# Designing a minibinder against the bleomycin resistance protein

The target was the bleomycin resistance protein from Streptomyces, which protects the cell by sequestering that antibiotic. Its binding site for this 63-residue helical minibinder spanned a set of strands and neighbouring loops, mixing aromatic and charged side chains.

Target: MSAERAVPVLRVRDMDTSLPWYARLGFHPRWEHRFGPGFPRYAELARGPVRLHLSEHGGDAPPDGLVYLRLADPGAVAAEFGARLRDQPWGPEAELRDPDGNRLRVGPLDD

Starting binder: NPEEVEELRGDLRELRAQLRENDARFARAAARGMSDEERDYYEIRRRLIHLDIAEVRAALRAQ

The two are predicted to dock like this:
């Protein structure tokens, strides 16, 4: 695996709240880190080849992140979250807000 | 609170041990040729252990 990639890191307050929310978007944890009880959690989530990180650590990811995701099924995602699909020059797009206010824009795959 | 301070110092010792082990595992894997994903995991875990250490040190300063 030698391809360059970007992995967004999003600030979350409570992994127990965030993980079920991101599972509805098709993201599941590949690994998690937590030193012990009372310590902040950190997780790498995957949906196919797409990776996101969620961090509870203070001073790591800033709050109110914004990520644009190109996914195969923007309509199905919009239906799952009750979000409106909006027509854009590049295709239909939905915007979601996670439990912590991070914004996820979901649009179609490239041509 | 002496009991909390001793607990935090124990956490710090354990975190420093985990950092050394992470670095040792990284070095052995690098010597055998590791994948990019394996390298990322060790590097990210190293950063997270440092964040945990910083949190424990801040808690000690507040004592």
């Amino acid at each position: 695996m030698s391809a360059e990639r970007a992995v967004p890191v999003l600030r979350v307050r409570d992994m127990d709240t965030s993980l079920p929310w991101y599972a509805r978007l098709g993201f599941h944890p590949r690994w998690e880190h937590r030193f012990g009880p009372g310590f902040p959690r950190y997780a790498e989530l995957a949906r196919g080849p797409v990776r996101l990180h969620l961090s509870e650590h203070g001073g790591d990811a800033p709050p109110d992140g914004l990520v644009y995701l190109r996914l195969a099924d923007p309509g199905a995602v919009a239906a799952e979250f009750g979000a409106r699909l909006r027509d854009q020059p590049w295709g239909p797009e939905a915007e979601l807000r996670d439990p912590d206010g991070n914004r996820l824009r979901v649009g179609p795959l490239d041509d | 609170n002496p009991e909390e301070v001793e607990e935090l110092r124990g956490d710090l010792r354990e975190l420093r041990a985990q950092l050394r082990e992470n670095d040792a595992r990284f070095a052995r894997a690098a010597a055998r040729g590791m994948s990019d994903e394996e390298r990322d995991y060790y590097e990210i875990r190293r950063r997270l252990i440092h964040l945990d250490i910083a949190e424990v040190r801040a808690a000690l300063r507040a004592q």

All structures and outcomes here were model predictions, and experiments could show something different. Each design was made from the best one so far, the incumbent, and compared with it. Swap positions refer to the binder.

## Q to N at position 18, E to D at position 37

Q18, in helix 1, lay against the target's F35, while E37, in helix 2, formed salt bridges with the target's R30 and R51. With both swaps made, predicted binding improved, and this design became the incumbent. N18 only grazed F35, and D37 paired with the target's R5 and R30. The shorter acid may have suited these arginines, but this design could not separate the swaps.

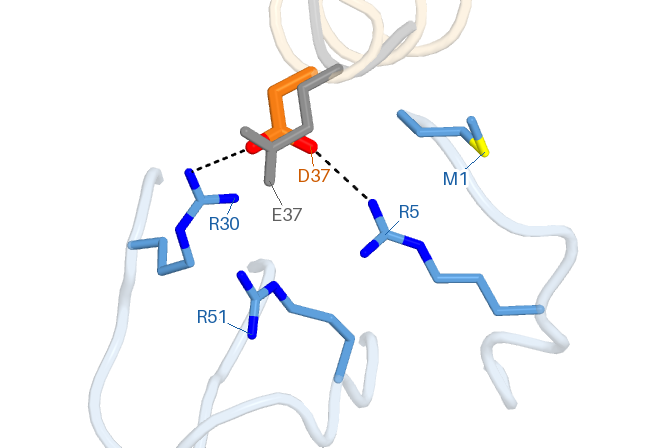
E to D at position 37 near the target's R5, R30 and R51, with the old side chain gray, the new one orange and target residues blue. In every panel, a dashed line is a polar contact in that particular model; the discussion ignores those that don't recur across predictions.

## I to T at position 44

I44, in helix 2, rested on the target's W31 and Y42. With threonine there, the binder was predicted to grip better, and the swap was carried forward. T44 touched the same rings, so the contacts did not explain the gain, though a smaller, more polar residue may have fitted more easily.

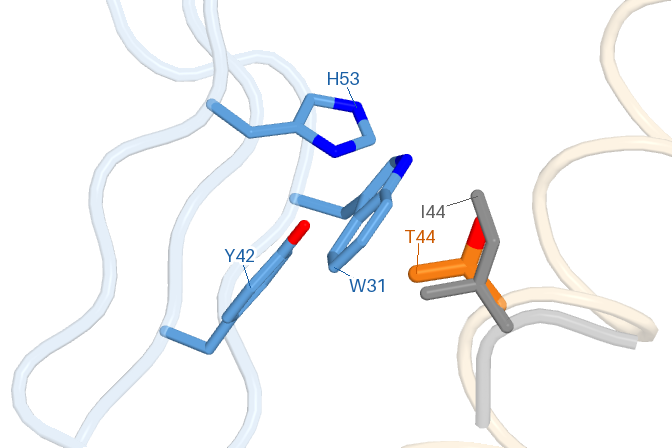
I to T at position 44, with the target's W31, Y42 and H53.

## L to V at position 48

L48, in helix 2, sat against the target's H33 and Y42. When valine was introduced, predicted binding was essentially unchanged, and the incumbent stayed. V48 kept both partners and the binder's R47 gained packing on Y42, suggesting room for either aliphatic residue.

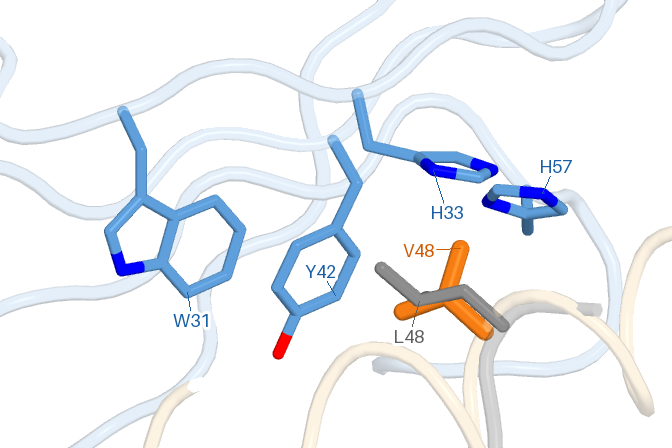
L to V at position 48, with the target's W31, H33, Y42 and H57.

## Y to M at position 41, L to V at position 51

In helix 2, Y41 met the target's W31, and L51 met its H57 and D60. This variant probably bound far worse, by the prediction, and was dropped. M41 still reached W31, but V51 merely brushed H57. Losing the ring or the leucine's reach may have outweighed new contacts from the binder's D37 to the target's R30 and from the binder's R45 to the target's E32 backbone.

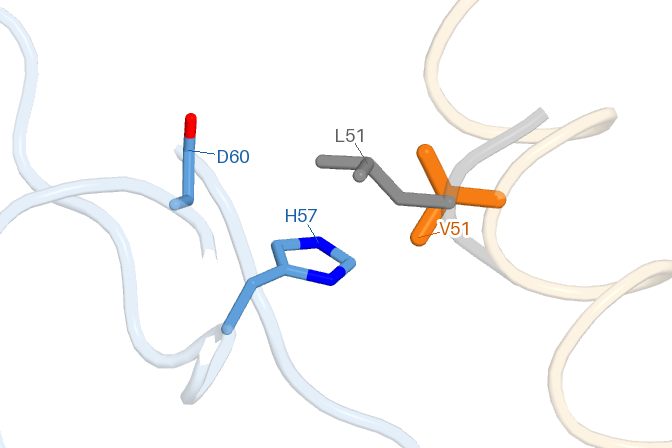
L to V at position 51, with the target's H57 and D60.

## Y to K at position 41, I to M at position 49

Y41 leaned on the target's W31, while I49, also in helix 2, scarcely reached the target's H33. Placed in the incumbent, these swaps shifted predicted binding unfavorably and were not kept. Both new residues retained those contacts. A flexible lysine may have partnered tryptophan less well than a ring did, though M49 could have contributed.

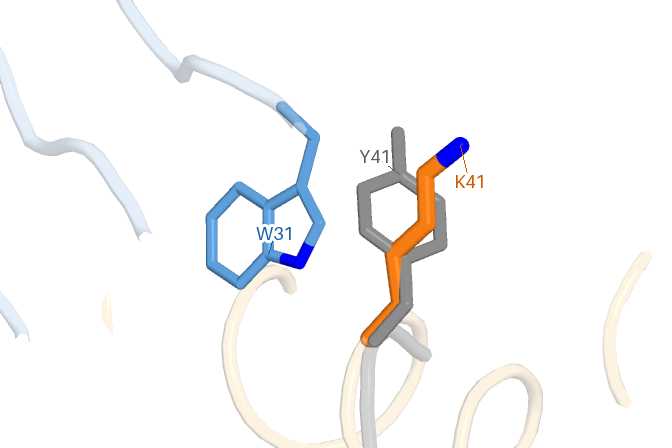
Y to K at position 41, with the target's W31.

## E to P at position 14

E14, in helix 1, packed against the target's F35. According to the prediction, the proline variant bound worse than the incumbent, which stayed. P14 still touched F35, and the binder's D11 gained the target's F39. The cost more likely came from the backbone, since proline lacks the amide hydrogen that a helix needs.

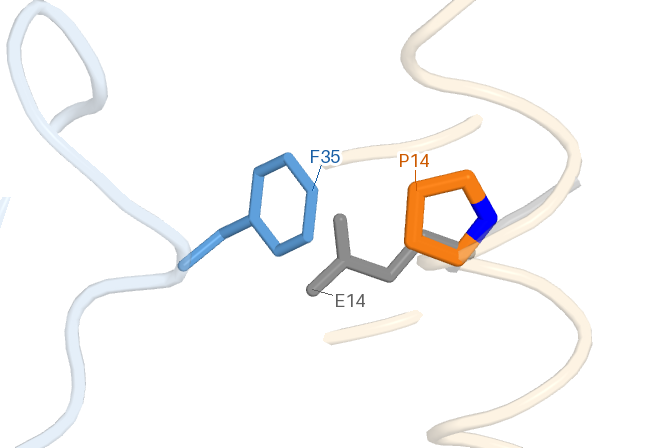
E to P at position 14, with the target's F35.

## Y to L at position 41

Here Y41, the partner of the target's W31, was changed alone. Making this swap was expected to compromise binding, so tyrosine stayed. L41 had no stable target contact. The binder's D36, D37 and T44 lost the target's S2, R30 and Y42 respectively, although the binder's D11 gained F39. The ring apparently helped to seat helix 2.

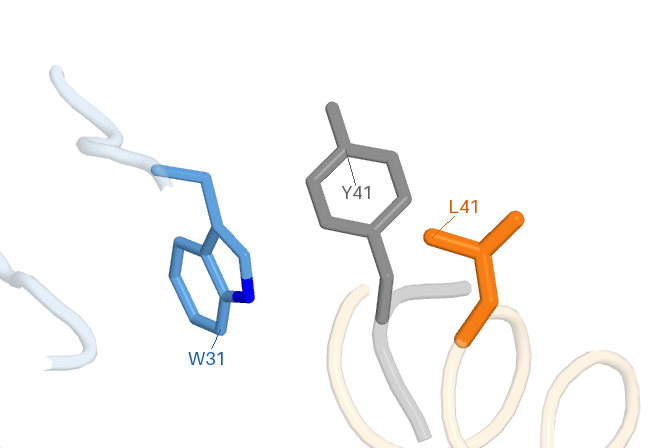
Y to L at position 41, with the target's W31.

## D to G at position 11, V to T at position 56

D11, in helix 1, touched the target's F35, and V56, in helix 2, touched its F39. With these swaps, the modelled grip was far worse, and both were discarded. No reliable binding arrangement emerged. Glycine may have loosened the helix, or threonine's hydroxyl may have spoiled a nonpolar contact.

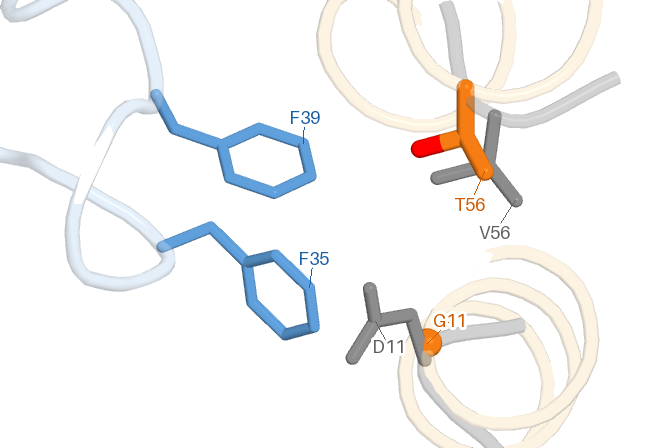
D to G at position 11 and V to T at position 56, with the target's F35 and F39.

## N to H at position 18

N18 only skimmed the target's F35. When histidine was introduced, predicted binding was greatly weakened, and the incumbent stayed. H18 packed on F35, but the binder's D36, D37 and Y41 lost the target's S2, R30 and W31 respectively. The bulkier residue may have pushed the binder out of position.

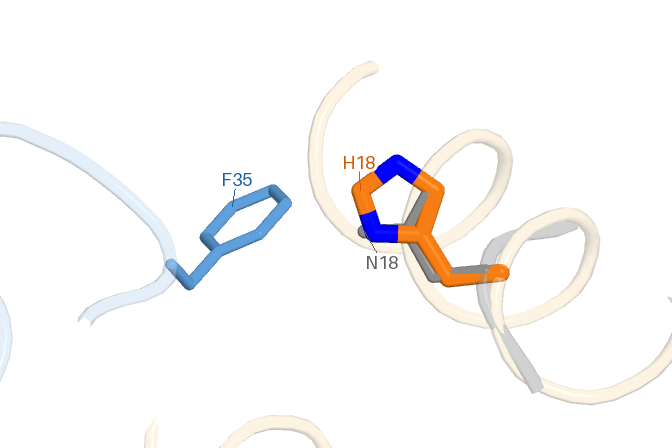
N to H at position 18, with the target's F35.

## N to Q at position 18

This swap restored the starting residue in place of N18, with its faint contact to the target's F35. The variant was modelled as probably binding worse and was dropped. Q18 packed on F35 again, so more contact here was no advantage. This isolated a benefit of asparagine, plausibly its smaller size.

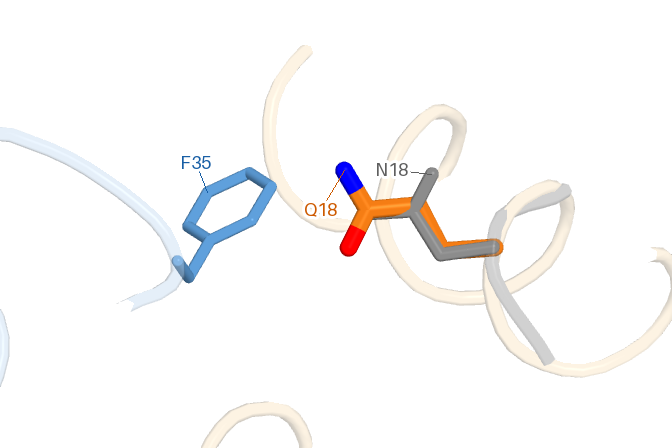
N to Q at position 18, with the target's F35.

## D to V at positions 11 and 36

D11 lay on the target's F35, while D36, in helix 2, hydrogen-bonded to the target's S2 and the backbone of A3. In the incumbent, the two valines moved predicted binding unfavorably and were not kept. V11 reached both F35 and the target's F39, while V36 only packed on S2. The lost hydrogen bonds were a plausible, unisolated cause.

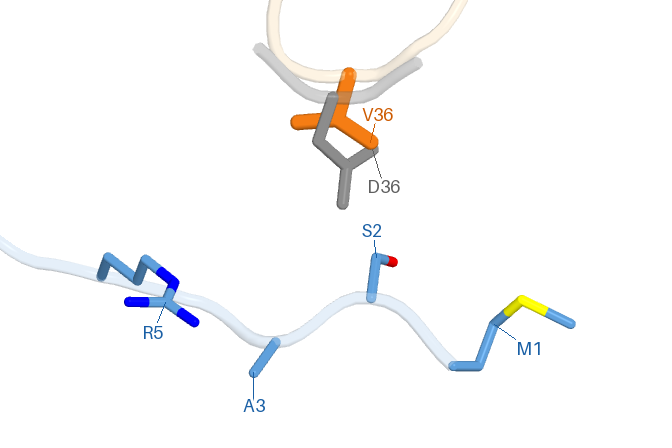
D to V at position 36, with the target's M1, S2, A3 and R5.

## D to M at position 11, E to D at position 55

D11 contacted the target's F35, and E55, in helix 2, contacted its P40. The prediction had this variant binding about as well as the incumbent, which stayed. M11 added the target's F39, while D55 barely reached its P40 and H57. A gain and a loss may have cancelled, or neither mattered much.

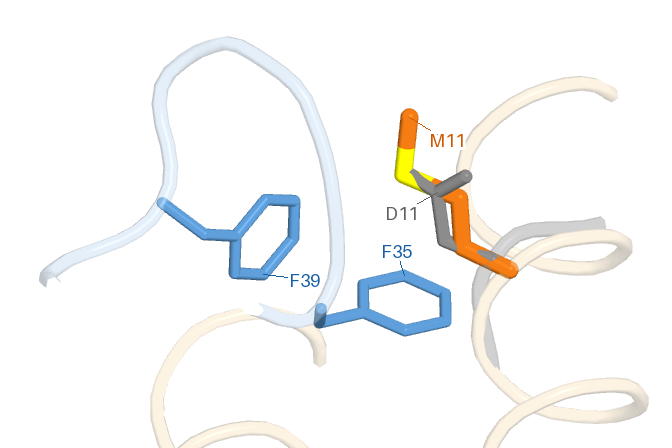
D to M at position 11, with the target's F35 and F39.

## D to I at position 40, E to I at position 55

D40, in helix 2, formed a salt bridge with the target's R5, and E55 rested on the target's P40. Making both swaps was expected to improve binding, and this design became the incumbent. I40 packed against R5, and I55 covered the target's F39 as well as P40. Nonpolar side chains plausibly suited these surfaces, though neither swap was tested alone.

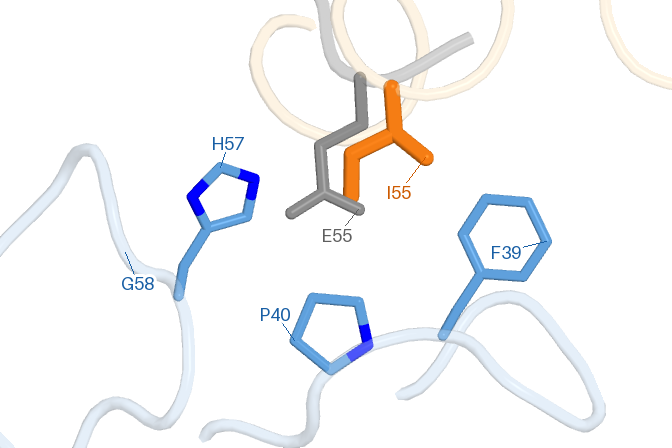
E to I at position 55, with the target's F39, P40 and H57.

## D to A at position 36, T to Y at position 44

D36 hydrogen-bonded to the target's S2, and T44 sat on its W31 and Y42. With these swaps, the predicted grip was far worse, and the incumbent stayed. A36 made no lasting contact. Y44 additionally reached the target's H53, but the binder's D37 lost its salt bridges to the target's R5 and R51. The large ring may have displaced helix 2, or the missing hydrogen bond may have freed it.

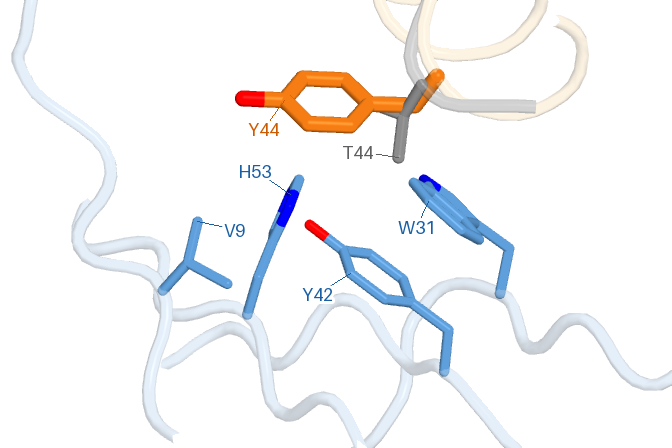
T to Y at position 44, with the target's W31, Y42 and H53.

## D to G at position 37

D37 formed salt bridges with the target's R5, R30 and R51, despite lying near the target's like-charged E44. When glycine was introduced, computed binding was greatly weakened, so aspartate stayed. G37 held no steady contact, suggesting that the acid had anchored the binder, though glycine may also have destabilized the helix.

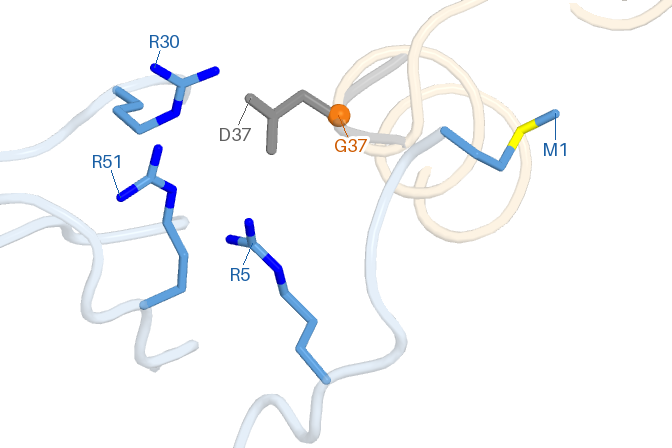
D to G at position 37, with the target's R5, R30 and R51.

## D to N at position 37, I to T at position 49

D37 engaged the target's arginine cluster, while I49 grazed the target's H33. This variant was predicted to bind far worse and was discarded. N37 barely met the arginines and T49 still grazed H33, while the binder's D52 gained a hydrogen bond to the target's H57. Since asparagine resembles aspartate in size, lost charge was the likeliest cause, though T49 was not excluded.

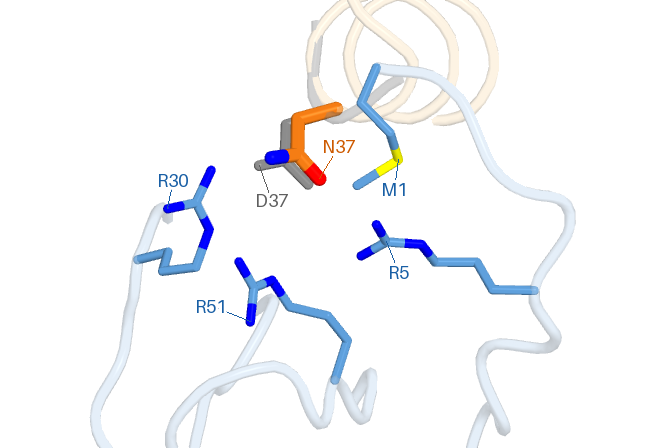
D to N at position 37, with the target's R5, R30 and R51.

## L to I at position 15, D to N at position 52

L15, in helix 1, packed on the target's F35. D52, in helix 2, hydrogen-bonded to the target's H33 and touched its F39. Placed in the incumbent, these swaps shifted predicted binding sharply for the worse and were dropped. The complex could not be modelled with confidence. Either altered branching at 15 or lost charge at 52 could have been responsible.

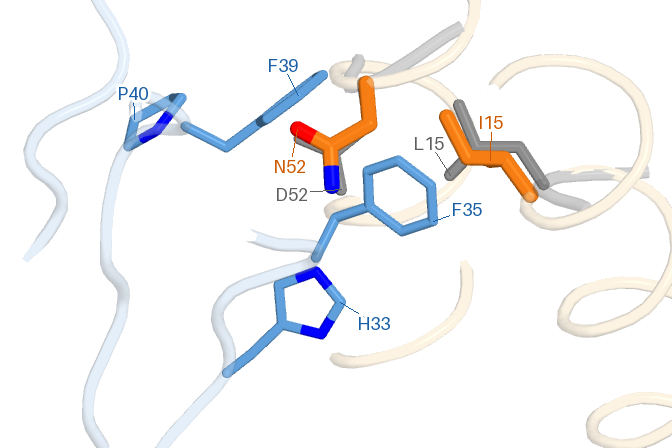
L to I at position 15 and D to N at position 52, laid onto the earlier design's pose, with the target's H33, F35, F39 and P40.

## D to K at position 36

D36 packed against and hydrogen-bonded to the target's S2. According to the prediction, the lysine variant bound worse than the incumbent, which stayed. K36 bonded to the backbone of the target's A3 instead. Like valine and alanine, it lacked the S2 hydrogen bond, which may explain the loss.

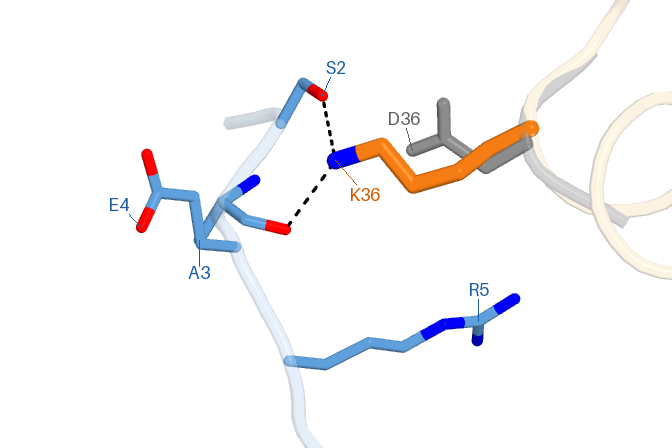
D to K at position 36, with the target's S2, A3, E4 and R5.

## The final design and the target's preferences

The best design carried N18, D37, I40, T44 and I55. It was predicted to bind far better than the start, with a confidently modelled interface.

Final binder: NPEEVEELRGDLRELRANLRENDARFARAAARGMSDDERIYYETRRRLIHLDIAIVRAALRAQ

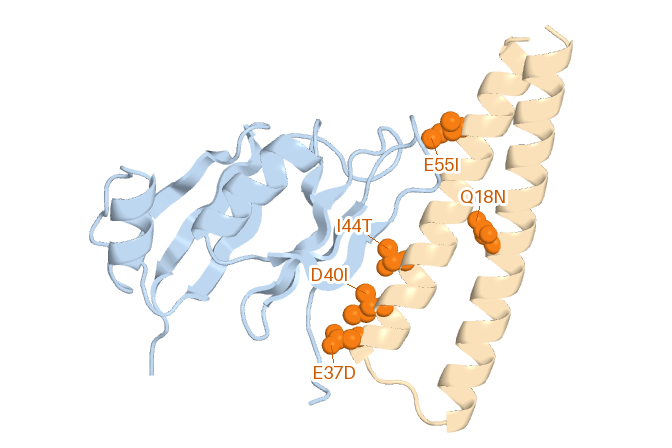
The final complex, with the target pale blue, the binder pale orange and side chains that differ from the start as orange spheres.

The predictions favored a binder anchored through helix 2, with aspartate at 37 among the target's R5, R30 and R51, and aspartate at 36 bonding to its S2. Against the target's W31 and Y42, they favored tyrosine at binder position 41 and a small threonine at 44, with leucine or valine at 48. Isoleucines at 40 and 55 were favored as a pair, facing the target's R5 and its F39 and P40.

Helix 1 covered the target's F35, where the predictions preferred a compact asparagine at 18 to glutamine or histidine. The binder's L15, L51, D52 and V56 seemed worth keeping, although each was only changed alongside another swap. The predictions argued against removing the charge at 37, replacing the ring at 41, putting proline at 14, or adding bulk merely to gain contacts.